Q: A glutamate on one helix of this target, a TNase-like domain-containing protein, is surrounded by side chains from both VH and VL of an antibody Fv.

The target sequence: MYEYNAKLIRIVDGDTLDAMIDIGFDVWVKKRIRLAGINAPESRTRDLEEKKLGLKAKSRLAEVLDEANNEFRIISHGVGKYGRCLGEIFIGDVSVNSQLLEEGIVRKYK

The starting Fv: VH: EVQLVESGGGLVQPGGSLRLSCAASGFDIDDGSMHWVRQAPGKGLEWVASIIVGFGKTYYADSVKGRFTISADTSKNTAYLQMNSLRAEDTAVYYCARFYGLKLDYWGQGTLVTVSS VL: DIQMTQSPSSLSASVGDRVTITCRASQRLRNKNALAWYQQKPGKAPKLLIYSASKLASGVPSRFSGSRSGTDFTLTISSLQPEDFATYYCQQYQFSSPWTFGQGTKVEIK

How should I read the results?

A: Every structure and outcome here is a computed prediction, with no experimental check. Numbering is sequential along each chain. Antibody residues are marked VH or VL, and unmarked residues belong to the target. Each mutant is compared with the parent, the best design so far.

Q: What does VH D31N + VH F55L do?

A: Predicted affinity decreases. VH N31 still touches R107 but lacks the aspartate's hydrogen bond to the K108 backbone. VH L55 keeps S98 and L101 but misses G37, I38 and N97. Salt bridges from VH D28 and VH D30 to K110 also disappear. Neither mutation can be blamed alone.

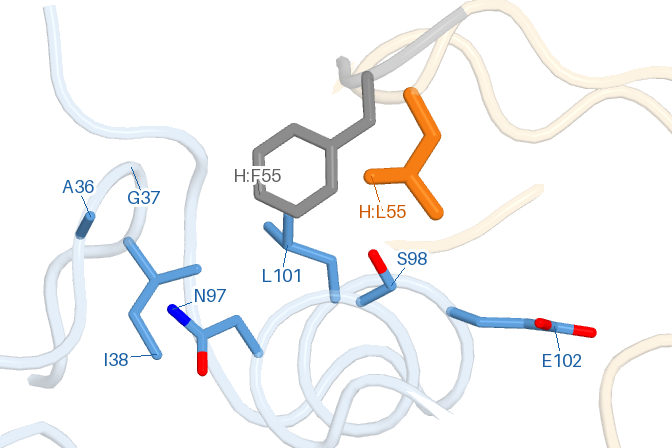
VH F55L near G37, I38, S98 and L101, with the old side chain gray, the new one orange and target residues blue. The close-ups each come from a single predicted structure, whose polar contacts are dashed; some don't hold up in repeat predictions, and the text doesn't count them.

Q: And VH I52V?

A: It is expected to hurt. VH I52 rests against S98, L101 and E102, the surrounded glutamate. Valine, a carbon shorter, loses S98, and VH K57 loses its salt bridge to E88, suggesting that isoleucine helps seat this loop.

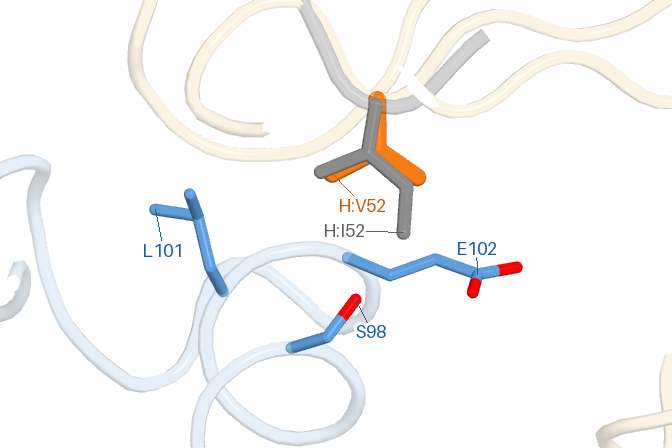
VH I52V beside S98, L101 and E102.

Q: What about VH K57L?

A: Predicted affinity is much lower. VH K57 pairs with E88 and hydrogen bonds to S98, and a leucine side chain can do neither. That is a likely cause, although the mutant cannot be placed reliably on the target.

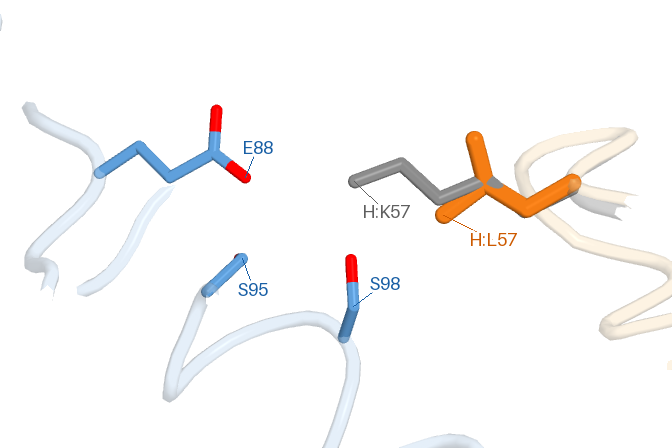
VH K57L laid onto the parent's pose, near E88, S95 and S98.

Q: How does VH S33T + VL F95E fare?

A: It is predicted to destabilize the complex greatly, leaving no dependable binding geometry. In the parent, VH S33 hydrogen bonds to the E102 backbone and VL F95 lies against Q99 and E102. A new carboxylate might repel E102, or threonine's methyl might crowd it.

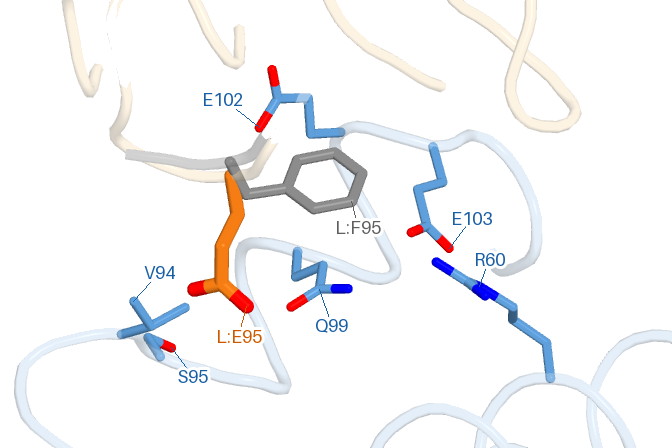
VL F95E laid onto the parent's pose, near V94, Q99 and E102.

Q: What happens with VH F55N?

A: Predicted affinity increases greatly, and this becomes the parent. Asparagine gives up the ring's contacts with G37, I38 and N97, but keeps L101 and forms a hydrogen bond to S98. A small polar group apparently suits that serine. Elsewhere, VL R30 gains contact with V94, while the K110 salt bridges and the bond from VH D31 to K108 are lost.

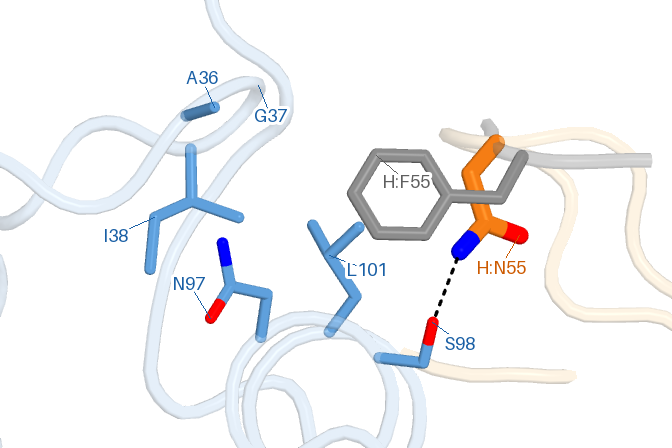
VH F55N among G37, I38, N97, S98 and L101.

Q: And VH D28Y + VL F95W?

A: This pair is expected to hurt. In the new parent, VH D28 pairs with R107, whereas tyrosine finds no lasting contact. VL W95 keeps V94 and Q99 but trades S98 and E102 for V64 and I91. Hydrogen bonds from VH L102 to E103 and from VL N31 to E67 also go. Either mutation could be responsible.

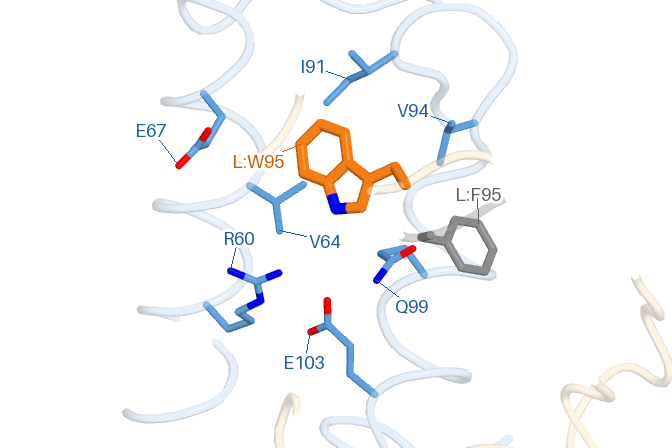
VL F95W near V64, I91, V94 and Q99.

Q: What does VH D31W do?

A: Predicted affinity is lower. Tryptophan lies against G104 and R107, replacing the aspartate's salt bridge to R107. VH L102 loses its backbone hydrogen bond with E103, and VL R30 leaves V94. The added bulk seems not to repay those losses.

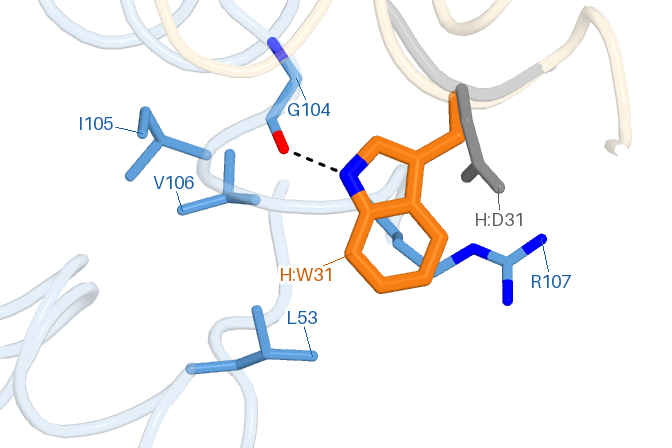
VH D31W beside G104 and R107.

Q: How about VH I52L?

A: Predicted affinity decreases sharply. Isoleucine touches S98, L101 and E102, but with leucine the antibody's placement is uncertain. Since the two are the same size, the position of the branch probably matters against this helix.

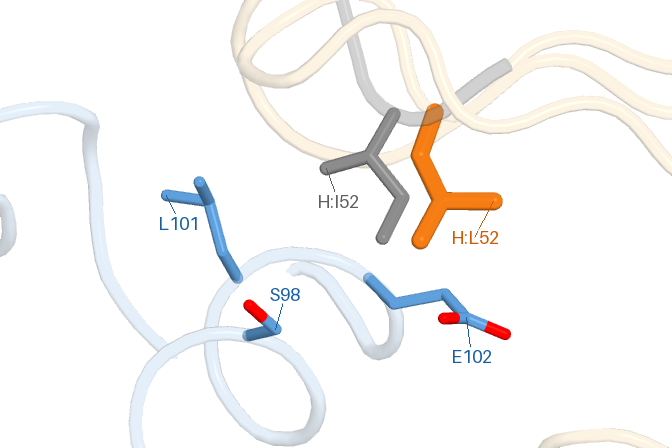
VH I52L with S98, L101 and E102.

Q: And VH D30F + VH G54Q?

A: Together they are predicted to destabilize the complex severely. In the parent, VH D30 forms a salt bridge with K108, which VH G54 only grazes. The mutant has no trustworthy pose, so lost charge pairing and crowding at the former glycine are only possibilities.

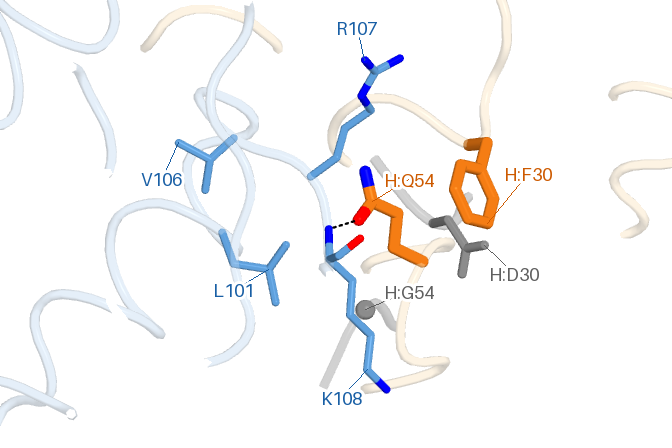
VH D30F + VH G54Q near L101, R107 and K108.

Q: What comes of VH S33P + VH F99D?

A: Predicted affinity is far lower, and the new contacts are unresolved. Proline lacks the backbone NH and hydroxyl available to VH S33 for hydrogen bonding with E102. Aspartate puts negative charge where VH F99 meets E102 and E103. Either could be costly.

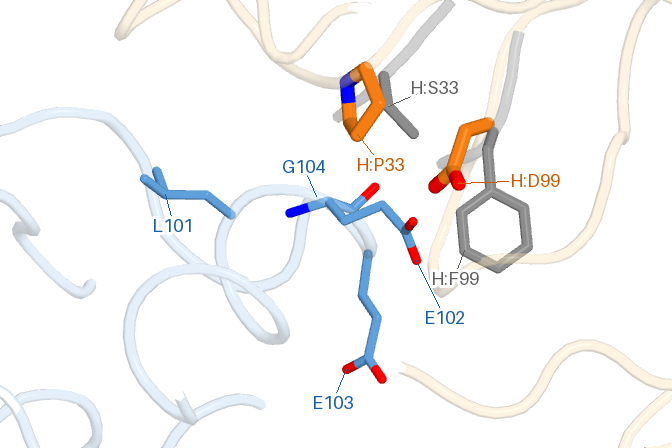
VH S33P + VH F99D laid onto the parent's pose, near E102 and E103.

Q: What about VH D30W?

A: It is expected to hurt badly, and no reliable arrangement emerges. Tryptophan cannot keep the salt bridge to K108. As VH D30F also belongs to a much poorer mutant, this position may prefer charge or tolerate little bulk.

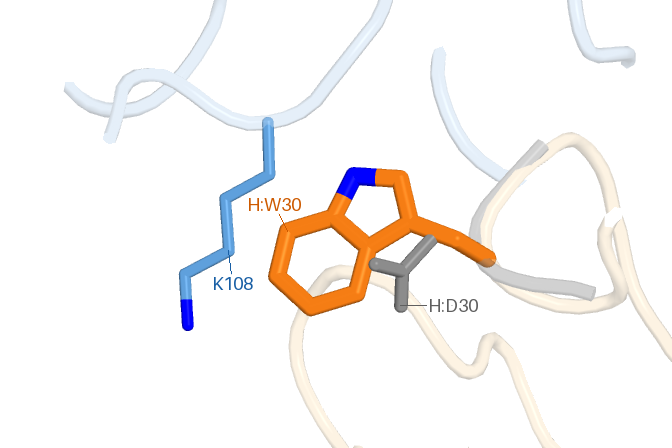
VH D30W beside K108.

Q: And VH I52R + VH N55S?

A: Predicted affinity decreases steeply, with no convincing placement on the target. Arginine brings a long, charged chain where isoleucine fits against S98, L101 and E102, and serine may be too short to keep asparagine's bond to S98. Their effects cannot be separated.

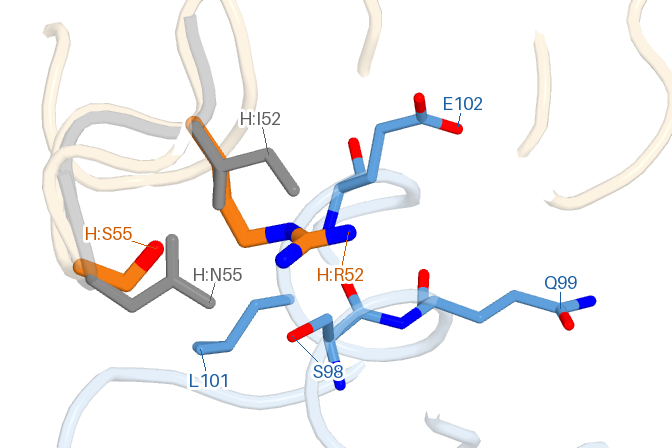
VH I52R + VH N55S laid onto the parent's pose, near S98, L101 and E102.

Q: How does VL F95L fare?

A: It is predicted to destabilize the complex. Leucine retains V94, Q99 and E102 but loses S98, and VL R30 exchanges its V94 contact for a hydrogen bond to the I91 backbone. The flat phenyl ring probably covers this patch better.

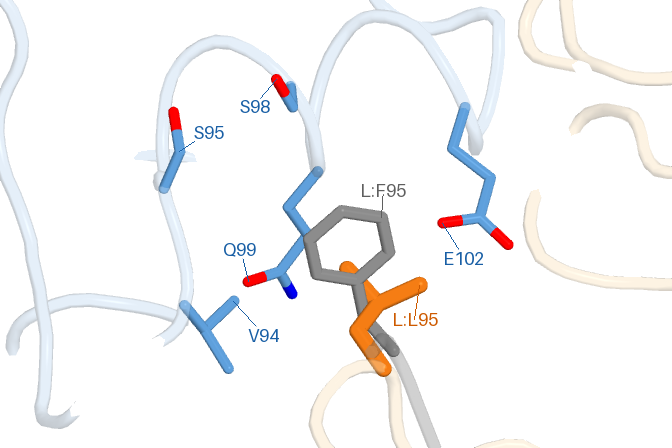
VL F95L among V94, S98, Q99 and E102.

Q: What does VH D31N + VH G101E do?

A: Predicted affinity is higher, and both mutations pass into the parent. VH N31 replaces the salt bridge to R107 with a hydrogen bond and close contact. VH E101 keeps glycine's backbone hydrogen bond with E103. These contacts do not clearly explain the gain, and neither mutation earns the credit alone.

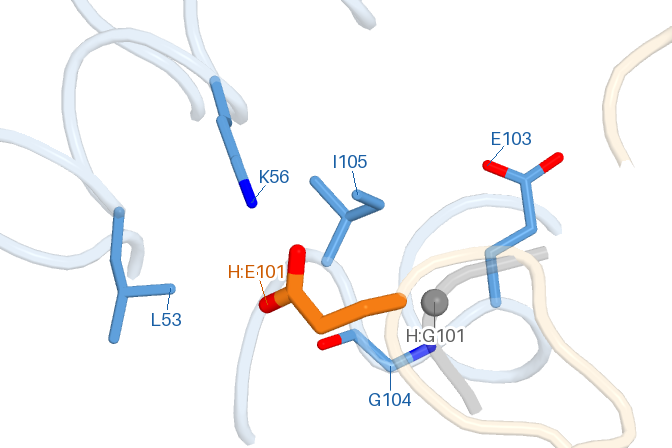
VH G101E near L53, K56 and E103.

Q: And VH F99H?

A: It is predicted to stabilize the complex and is kept. Histidine preserves the ring contacts with E102 and E103 and adds hydrogen bonds to the backbone and side chain of E102. VH S33 also swaps its backbone-to-backbone bond with E102 for one to that side chain. A ring that donates hydrogen bonds seems well matched to this acidic spot.

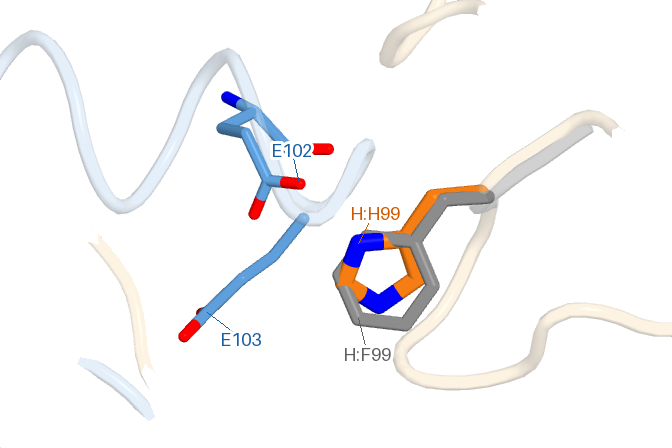
VH F99H beside E102 and E103.

Q: Which design is best overall?

A: The one carrying VH D31N + VH F55N + VH F99H + VH G101E, whose predicted affinity is much higher than that of the starting Fv.

Its sequence: VH: EVQLVESGGGLVQPGGSLRLSCAASGFDIDNGSMHWVRQAPGKGLEWVASIIVGNGKTYYADSVKGRFTISADTSKNTAYLQMNSLRAEDTAVYYCARHYELKLDYWGQGTLVTVSS VL: DIQMTQSPSSLSASVGDRVTITCRASQRLRNKNALAWYQQKPGKAPKLLIYSASKLASGVPSRFSGSRSGTDFTLTISSLQPEDFATYYCQQYQFSSPWTFGQGTKVEIK

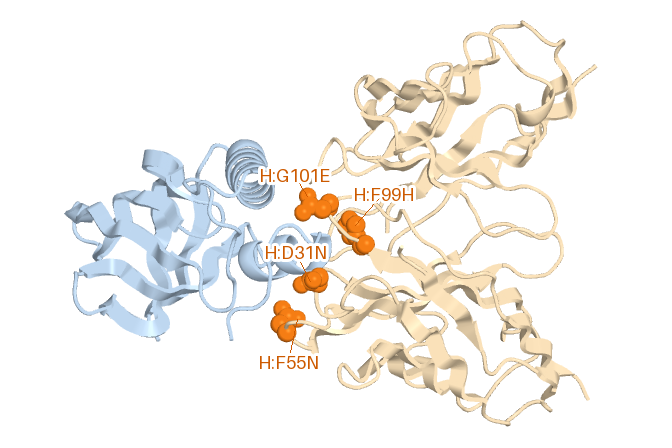
The whole final complex, with the target pale blue, the antibody pale orange and the side chains that differ from the start as orange spheres.

Q: What does this target want from a binder?

A: The predictions favor close packing and hydrogen bonds along the helix from S98 to E103. Around E102, that means a small hydroxyl at VH S33, a polar ring at VH H99, isoleucine's particular shape at VH I52 and a phenyl ring at VL F95. S98 suits the amide of VH N55 and the amine of VH K57, which also pairs with E88.

The backbones of VH E101 and VH L102 hold E103, while that leucine lies against R60 and I105. At the edge, VL R30 meets V94, and VL N31 and VL K32 hydrogen bond to E67.

The predictions disfavor reshaping VH I52 or VL F95, replacing VH K57 with leucine, and putting tryptophan at VH positions 30 or 31. Acidic side chains directly against E102 also look unfavorable, though that evidence comes only from paired mutations.